# Mutational analysis of a minibinder against a peptidase C45 protein

The target was a bacterial peptidase C45 hydrolase domain-containing protein.

Target sequence: MSAIGFIEISGSPFDAGEALGRFGALAVHRHLVQSAAWRDVMQWRGTPLVAALSAHTQQRFPRIWAELQGLANGLEVPFDDVFLWNCRGDLWAASPDGCTTVQLPSVDGKRISHNEDGDPGFAGHCAIAACRIDGSPGFAAFVYPGSLPGHTFAVTDAGLAVTVNNLRVRQTEAGVPRMVLTRALLDARDLDAAVAVVRDNPRAGGFHLTLAHQASAPLLSVEYSAHGCSVQEITQPSLHANHAIHPPMRGFAQLVTDSSRSRQARGDRMLRDASEAGHAPEPLAILADTHDSSLPIYRADPADPDDENTLATADIVIRASHIEWDVYEQPGTPPRYRLINGHKPTHEAPQAGEQGRRERA

Starting binder sequence: DEIEELLRKLFQAMRELQEARWEGRREIKRASSSGDGAGREEKQQKQQQLDQLFQQLMQQLQQLMQQLQQQQ

Co-folded model of the target and the binder:
Amino acid sequence: MSAIGFIEISGSPFDAGEALGRFGALAVHRHLVQSAAWRDVMQWRGTPLVAALSAHTQQRFPRIWAELQGLANGLEVPFDDVFLWNCRGDLWAASPDGCTTVQLPSVDGKRISHNEDGDPGFAGHCAIAACRIDGSPGFAAFVYPGSLPGHTFAVTDAGLAVTVNNLRVRQTEAGVPRMVLTRALLDARDLDAAVAVVRDNPRAGGFHLTLAHQASAPLLSVEYSAHGCSVQEITQPSLHANHAIHPPMRGFAQLVTDSSRSRQARGDRMLRDASEAGHAPEPLAILADTHDSSLPIYRADPADPDDENTLATADIVIRASHIEWDVYEQPGTPPRYRLINGHKPTHEAPQAGEQGRRERA
Amino acid sequence: DEIEELLRKLFQAMRELQEARWEGRREIKRASSSGDGAGREEKQQKQQQLDQLFQQLMQQLQQLMQQLQQQQ
Repeated sequence: MSAIGFIEISGSPFDAGEALGRFGALAVHRHLVQSAAWRDVMQWRGTPLVAALSAHTQQRFPRIWAELQGLANGLEVPFDDVFLWNCRGDLWAASPDGCTTVQLPSVDGKRISHNEDGDPGFAGHCAIAACRIDGSPGFAAFVYPGSLPGHTFAVTDAGLAVTVNNLRVRQTEAGVPRMVLTRALLDARDLDAAVAVVRDNPRAGGFHLTLAHQASAPLLSVEYSAHGCSVQEITQPSLHANHAIHPPMRGFAQLVTDSSRSRQARGDRMLRDASEAGHAPEPLAILADTHDSSLPIYRADPADPDDENTLATADIVIRASHIEWDVYEQPGTPPRYRLINGHKPTHEAPQAGEQGRRERA
Repeated sequence: DEIEELLRKLFQAMRELQEARWEGRREIKRASSSGDGAGREEKQQKQQQLDQLFQQLMQQLQQLMQQLQQQQ
């Protein structure tokens, strides 16, 4: 139950949502709706907060609203419940999912490497979705059953790379839901437009973003919440887990789990040790680290106390000419997928130790 | 104004309670993994009390929302 699927989706916003819904329906009905997280989120039905989140989404992002309508249709779940689930991080501080991201600046070949930690019950039920939605740039994104694309990791045909890390901010407002904003990021044509999505809209819950674009020099680290938006350039190898660390954001209340604290501290130490030894950082080795057996960076314990296991690892290299990226079921093994921007290549060049893999396809 | 202030206070209380409920479930999971059966059962009882209180506050919220609808 460890394979990451690959699905291709096209059409109107509603059509794309509906196809994504059909993909996720089994796992949503058999696992998600039975979860404590689902029950917690659904208790907020009909509240003024949810009505306001709904109004902002409809007013500012009608195309994404149509994607959500399609998603509910394909899932065979009431629209209000699907919308509310996609607002789960906008309701209160304790929201699911974790991440570890290694950020390596470069003049050409900026690199973003990312663990996506999620509900162990979704192992084998996630996919890369390659999407061609009418009127938008194409993209490929890691997708969870029941969720919009964009809140995990993605690369677009407009040359944008995005990774998203959960922040557990205590104060939220009735703004645009954070997962609607991250879906909207995938429509951005350049780095300034991507930043504007989170800077220039009212914000509800918060996320950390790592952003890079083929046509732009900076590698950006963004932390945002309802009350702040910090955009920082990454100028040295850096790591980001699931709590705000930018100085402008430190004054806002947040939950910091033991796991997020441990992963941040361990990753920072590994980057320092490499630098002191004069060695290039090894981001996949950092993302595979299990030195701390109780609070590891690579999370594989099905009884993890936060209900979070590493479900996918992405390794993204952003060049002026294109974005090459690999998707791993486990770092340290051969990648499951190799992509160029939002597409699988039509053929793959041989790699050392991979000569027989072509014949498996 | 007074209904709006009560709604704000109620939402804040519910958010604080939801955080406590979330932390309590994590504590129960940690107790189960370590095999601490007595500790786990004590935490489950506290969790039930938090869940009951949350439902009571949600009922109060629904009543206040009905009052706002009747005023419109």

All structures and binding effects were computed predictions, not measurements.

## Design 1: R15K and R25K

Two binder arginines became lysines. R15 had rested against target W92 and hydrogen-bonded to T172 and the L91 backbone, while R25 had touched target A36 and formed a salt bridge with D40. The verdict on the pair was reduced predicted binding, and the starting design was retained. The complex could not be modelled reliably, and neither mutation could be blamed individually.

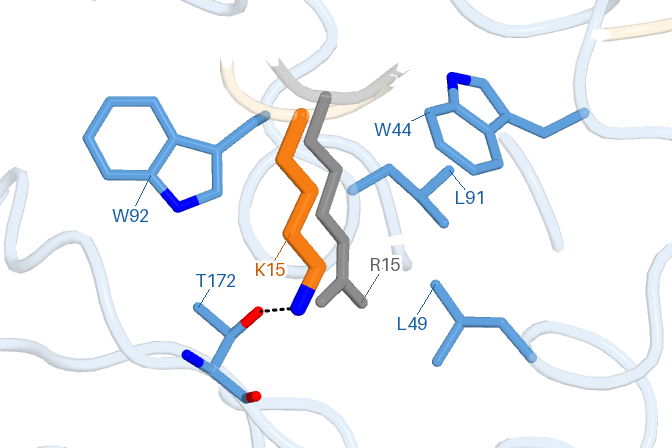
R15K near target W44, L91, W92 and T172, with the old side chain gray, the new one orange and target residues blue. Only one of the repeated predictions is pictured each time, with dashes for its possible hydrogen bonds; the description keeps to bonds found in a majority of the models.

## Design 2: Q55D

Q55, on the binder's second helix, had only grazed target Q43. Its mutation to aspartate was predicted to be inconsequential and was not kept. D55 likewise scarcely reached Q43, so the position probably lay too far out to matter, although binder R15 gained contact with target L91.

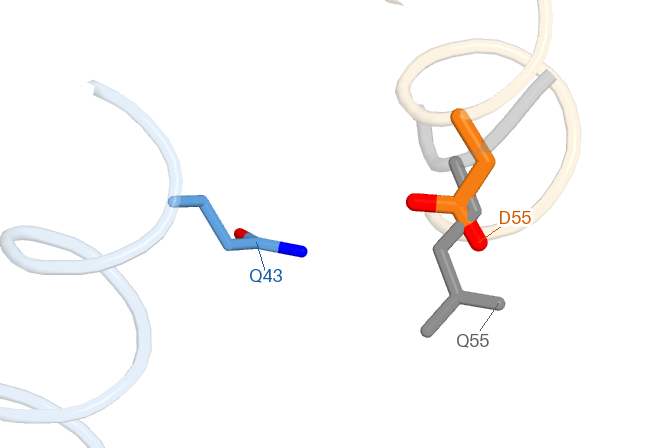
Q55D beside target Q43.

## Design 3: F11M and R26K

On the binder's first helix, F11 had lain against target W44, T47 and P48, and R26 had formed a salt bridge with target D306. With F11M and R26K, predicted binding improved relative to the best design so far, and both were carried forward.

M11 touched target W44, T47 and L49, while K26 hydrogen-bonded to the D306 backbone. Binder R15 gained contact with target W44 and L91 but lost its bond to T172. Flexible methionine may have fitted the largely nonpolar patch better, though neither mutation was tested alone.

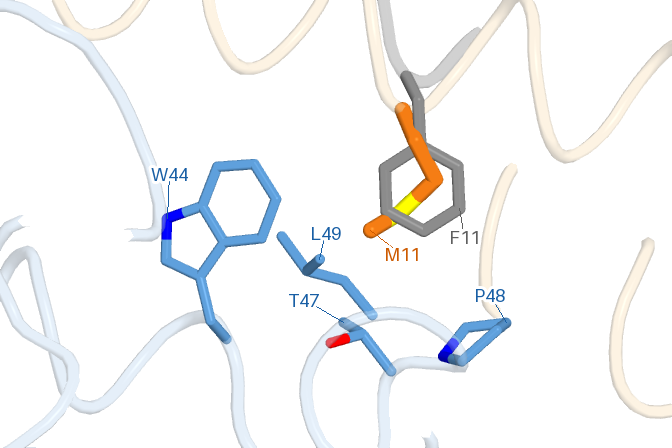
F11M among target W44, T47, P48 and L49.

## Design 4: R15W

Tryptophan replaced binder R15, which had contacted target W44, L91 and W92 and bonded to the L91 backbone. The verdict on R15W was reduced binding in the model, so arginine stayed. W15 touched target L91 to A93 and R170 to T172, bonding to the R170 backbone, but lost W44 and the L91 bond. The bulky ring probably suited this site less well than a slender, positive side chain, despite its broader contact.

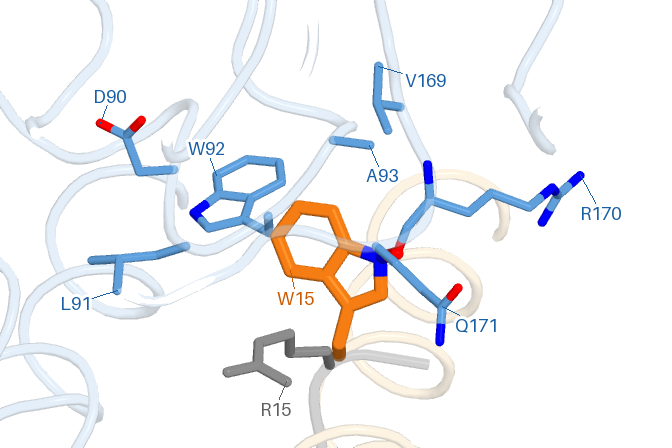
R15W with target D90 to A93 and V169 to Q171.

## Design 5: K29Y and L61I

Binder K29, on the first helix, had touched target A303 and P305, bonded to the D304 backbone and paired with D307. L61, on the second, had rested on target T47. The variant with K29Y and L61I was predicted to be strongly detrimental and was discarded. No dependable bound arrangement emerged. Removing a positive charge beside an acidic loop was a plausible cause, but L61I may also have contributed.

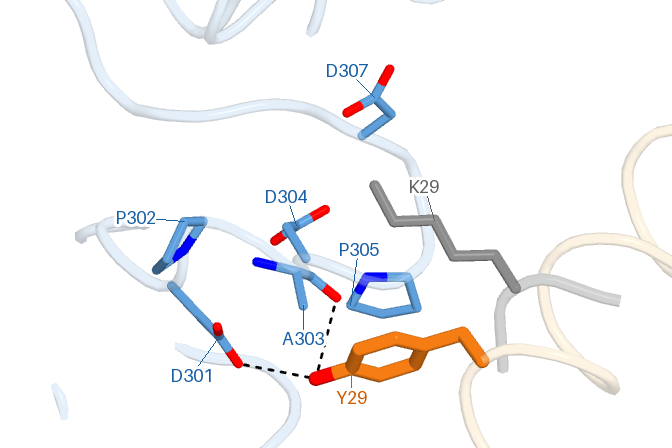
K29Y beside target D301 to P305 and D307.

## Design 6: Q18I and W22N

In the binder's first helix, Q18 had hydrogen-bonded to target D40 and leaned on W92, while W22 had covered target A94. With Q18I and W22N, predicted binding weakened greatly relative to the best design so far, and neither was kept. The binder's placement was too uncertain to assign contacts. Losing a hydrogen-bonding amide and a large ring together may have undermined the middle of the interface.

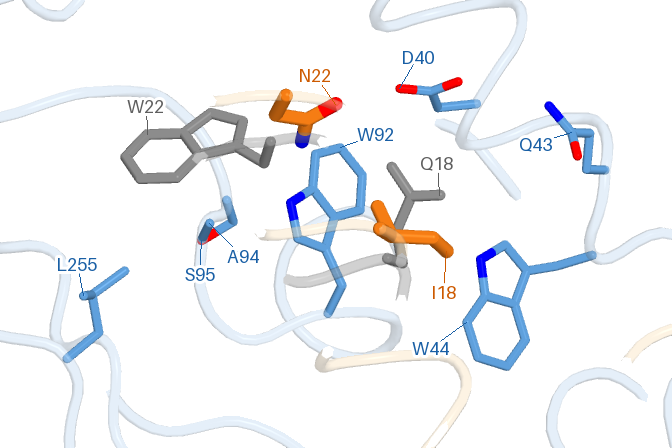
Q18I and W22N with nearby target residues, including D40, W44, W92, A94 and L255.

## Design 7: R8K and L17V

Neither R8 nor L17, both on the binder's first helix, had touched the target consistently. The verdict on R8K with L17V was improved predicted binding, and this became the best design so far. K8 and V17 made no lasting target contact either, so the contacts did not explain the gain.

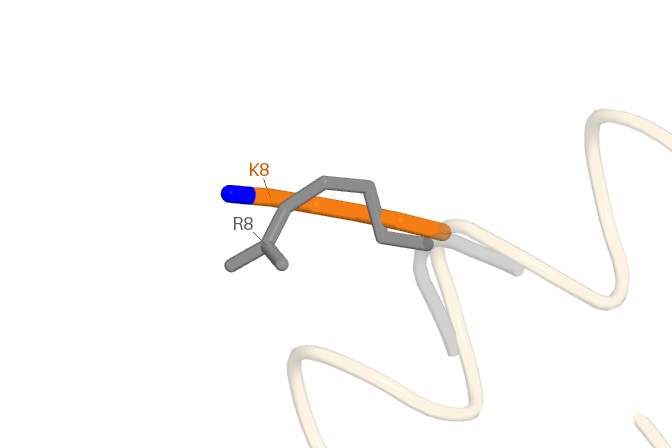
R8K, with no target residue close enough to be drawn.

## Design 8: R15K

Binder R15, which lay against target W44, L91 and W92 and bonded to the L91 backbone, was now changed to lysine alone. The variant was predicted to bind about as well, and arginine was retained. K15 kept W44 and W92 and bonded to target T172 instead, apparently a fair exchange. This cast suspicion on R25K in design 1, although the surrounding sequence had since changed.

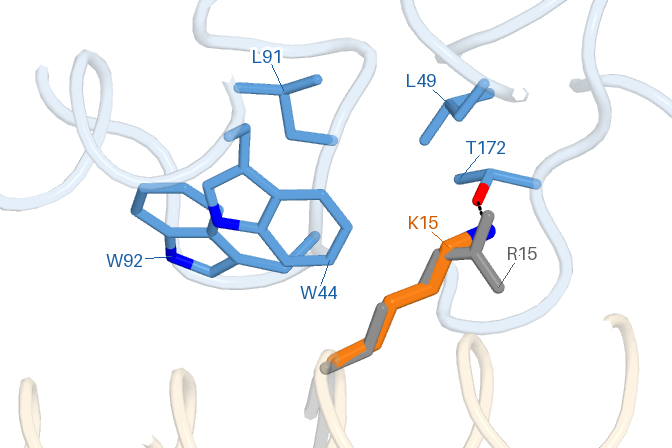
R15K among target W44, L49, L91, W92 and T172.

## Design 9: E19F

E19, on the binder's first helix, had touched target W92, bonded to the A93 backbone and formed a salt bridge with R170. With E19F, predicted binding was essentially unchanged from the best design so far, and the mutation was not adopted.

F19 lay against target A94, R170 and L255. Binder K8 paired with target E173, and binder Q12 and R15 bonded to the target backbone at R170 and V169, respectively, while binder Q18 lost its D40 bond. Gains and losses seemed to cancel.

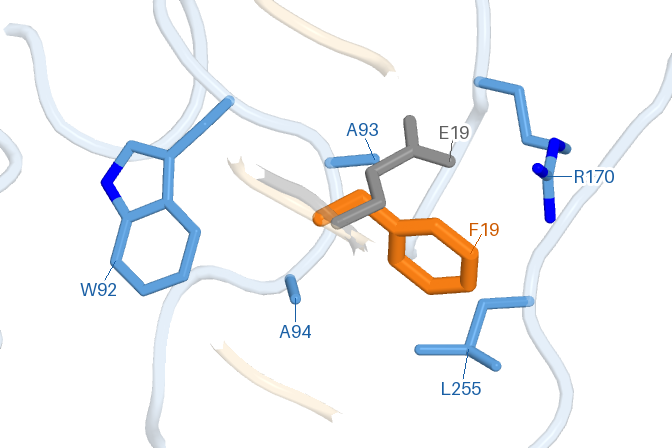
E19F with target W92, A93, A94, R170 and L255.

## Design 10: R25Q and F54R

Binder R25 had touched target A36 and paired with D40, and F54, on the second helix, had rested on target Q43. The verdict on R25Q with F54R was sharply reduced predicted binding, and both were dropped.

Q25 lost steady contact with the target, while R54 hydrogen-bonded to Q43. Binder Q18 left D40 and bonded to target W44, and binder E19 no longer lay against target R170. Loss of the D40 salt bridge was a likely contributor, but could not be separated from loss of the aromatic ring.

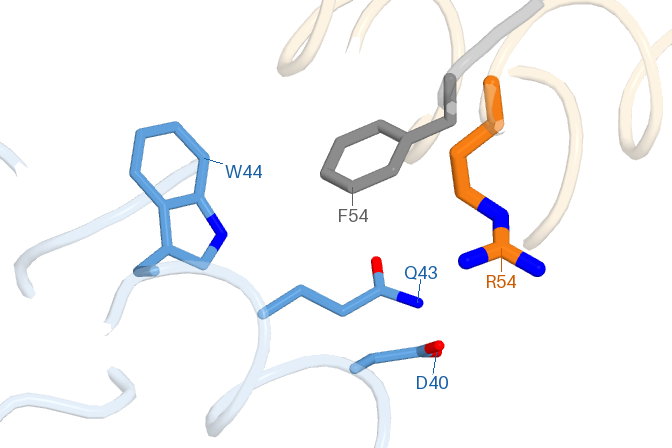
F54R near target D40, Q43 and W44.

## Design 11: M65E

M65, late in the binder's second helix, had sat against target P48. The glutamate variant was predicted to be detrimental and was set aside. E65 only brushed P48, probably because a carboxylate was a poor partner for the nonpolar proline ring. Binder M58 and L61 gained contact with target T47 and P48, respectively, while binder E19 lost its packing against target R170.

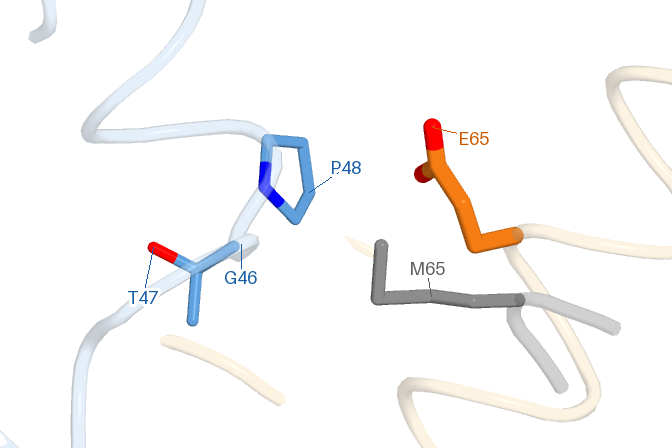
M65E beside target G46, T47 and P48.

## Design 12: K29M

Binder K29 had run along target A303 to P305, bonding to the D304 backbone and pairing with D307. With K29M, predicted binding weakened relative to the best design so far, so lysine remained. M29 made no persistent target contact. Because methionine is similar in length but uncharged, the lysine's amino group appeared to be what held this loop.

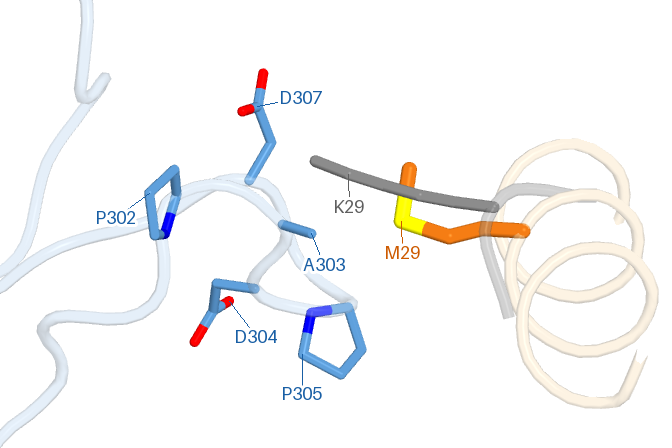
K29M beside target P302 to P305 and D307.

## Design 13: R15K and Q18L

Binder R15 had contacted target W44, L91 and W92, and Q18 had touched W92 and hydrogen-bonded to target D40. The verdict on R15K with Q18L was reduced computed binding, and the pair was rejected.

K15 touched W44 and bonded to target T172, while L18 lay against both tryptophans but lost D40. Binder W22 gained W92, whereas binder E19 and K26 lost packing against target R170 and D306. Since R15K alone had been neutral in this background, Q18L was the likelier cause, perhaps because leucine offered D40 no polar partner.

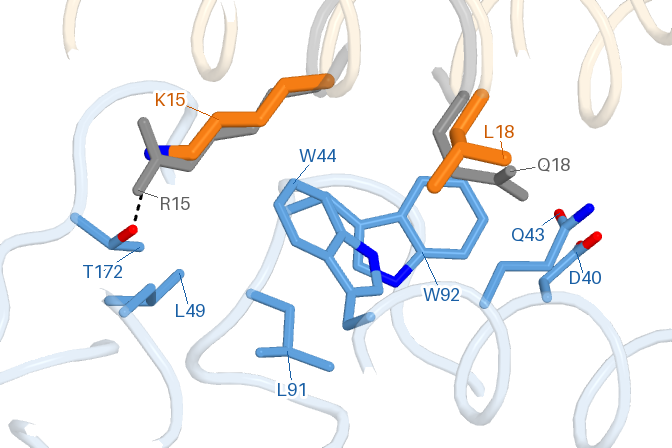
R15K and Q18L with nearby target residues, including D40, W44, L91, W92 and T172.

## Design 14: K26R and S33R

On the binder's first helix, K26 had touched target P305 and paired with D306, while S33 had scarcely reached target A303. The variant with arginine at both positions was predicted to be beneficial and became the best design so far. The restored R26 kept the D306 salt bridge, and R33 added one with target D301 and a hydrogen bond to the A303 backbone. This extra hold on the acidic loop plausibly helped, although neither mutation was isolated.

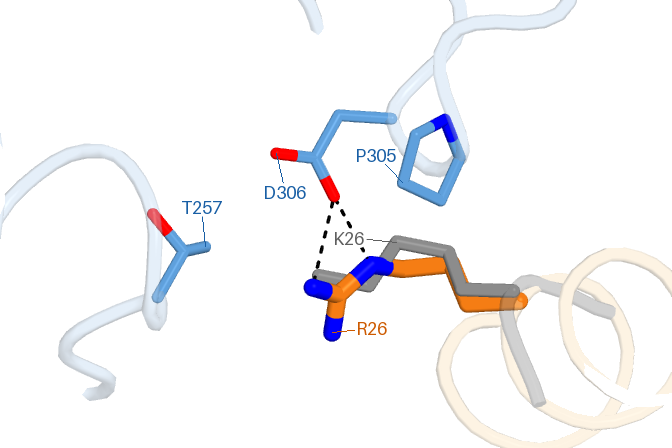
K26R near target T257, P305 and D306.

## Design 15: R33E

Glutamate reversed the charge of binder R33, which had engaged target D301 and the A303 backbone. Predicted binding weakened relative to the best design so far, and arginine was kept. E33 lost both interactions and merely skimmed A303. It was probably repelled by the loop's aspartates, supporting the value of a positive charge here.

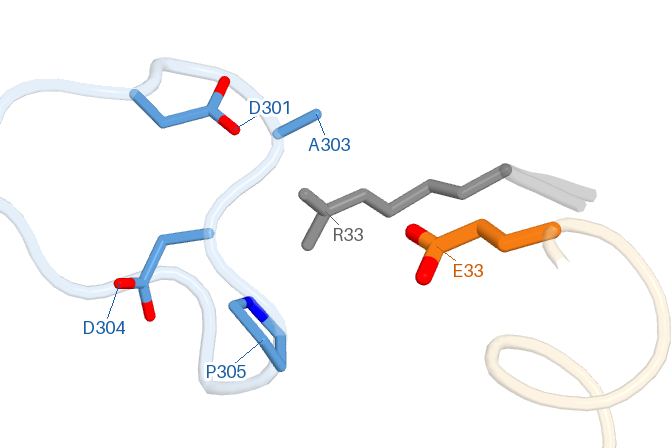
R33E with target D301, A303, D304 and P305.

## Design 16: D51Q

D51, on the binder's second helix, had made no sustained target contact. The verdict on D51Q was improved predicted binding, and the mutation was kept. Q51 hydrogen-bonded to target Q43, which its longer, neutral side chain may have reached more easily. Binder Q18 and W22 gained contact with target W44 and T257, respectively, while binder M11 left W44 and T47, and binder R21 lost its bond to Q43.

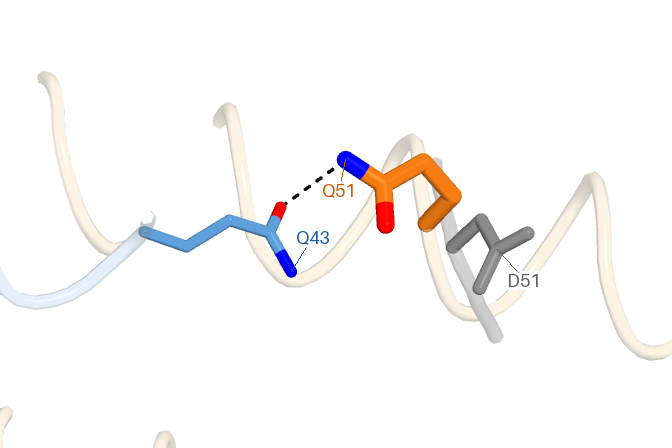
D51Q beside target Q43.

## The resulting binder and the target's preferences

Design 16 was the best overall, with a confidently modelled interface and far better predicted binding than the start. It carried R8K, F11M, L17V, S33R and D51Q.

Final binder sequence: DEIEELLKKLMQAMREVQEARWEGRREIKRASRSGDGAGREEKQQKQQQLQQLFQQLMQQLQQLMQQLQQQQ

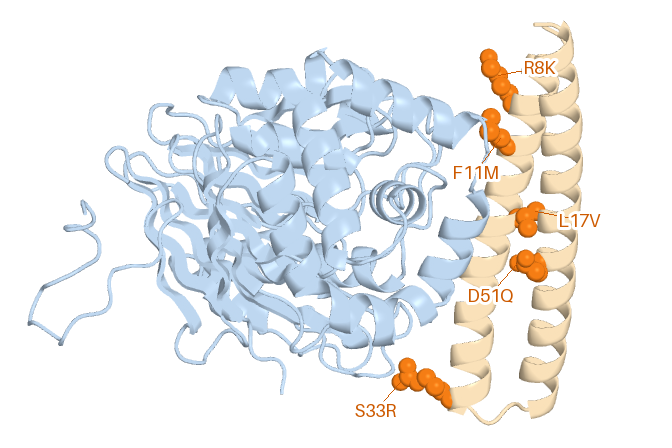
The final complex, with the target pale blue, the binder pale orange and side chains that differ from the start as orange spheres.

The predictions favored positive side chains facing the target's acidic loop: arginine or lysine at binder position 26 for D306, lysine at 29 for D307, and arginine at 33 for D301. Around target D40, they favored keeping binder Q18 and R25, although both were mutated only in pairs, and the untested R21 supplied another salt bridge. Binder position 15, against target W44 and W92, accepted arginine or lysine, and position 19 tolerated glutamate or phenylalanine.

Nonpolar binder residues M11, M14, F54, M58, L61 and M65 covered the target stretch from Q43 to L49, with a neutral amide favored at binder position 51, while binder W22 covered target A94 and T257. The predictions argued most directly against tryptophan at binder position 15, loss of charge at 29, and glutamate at 33 or 65.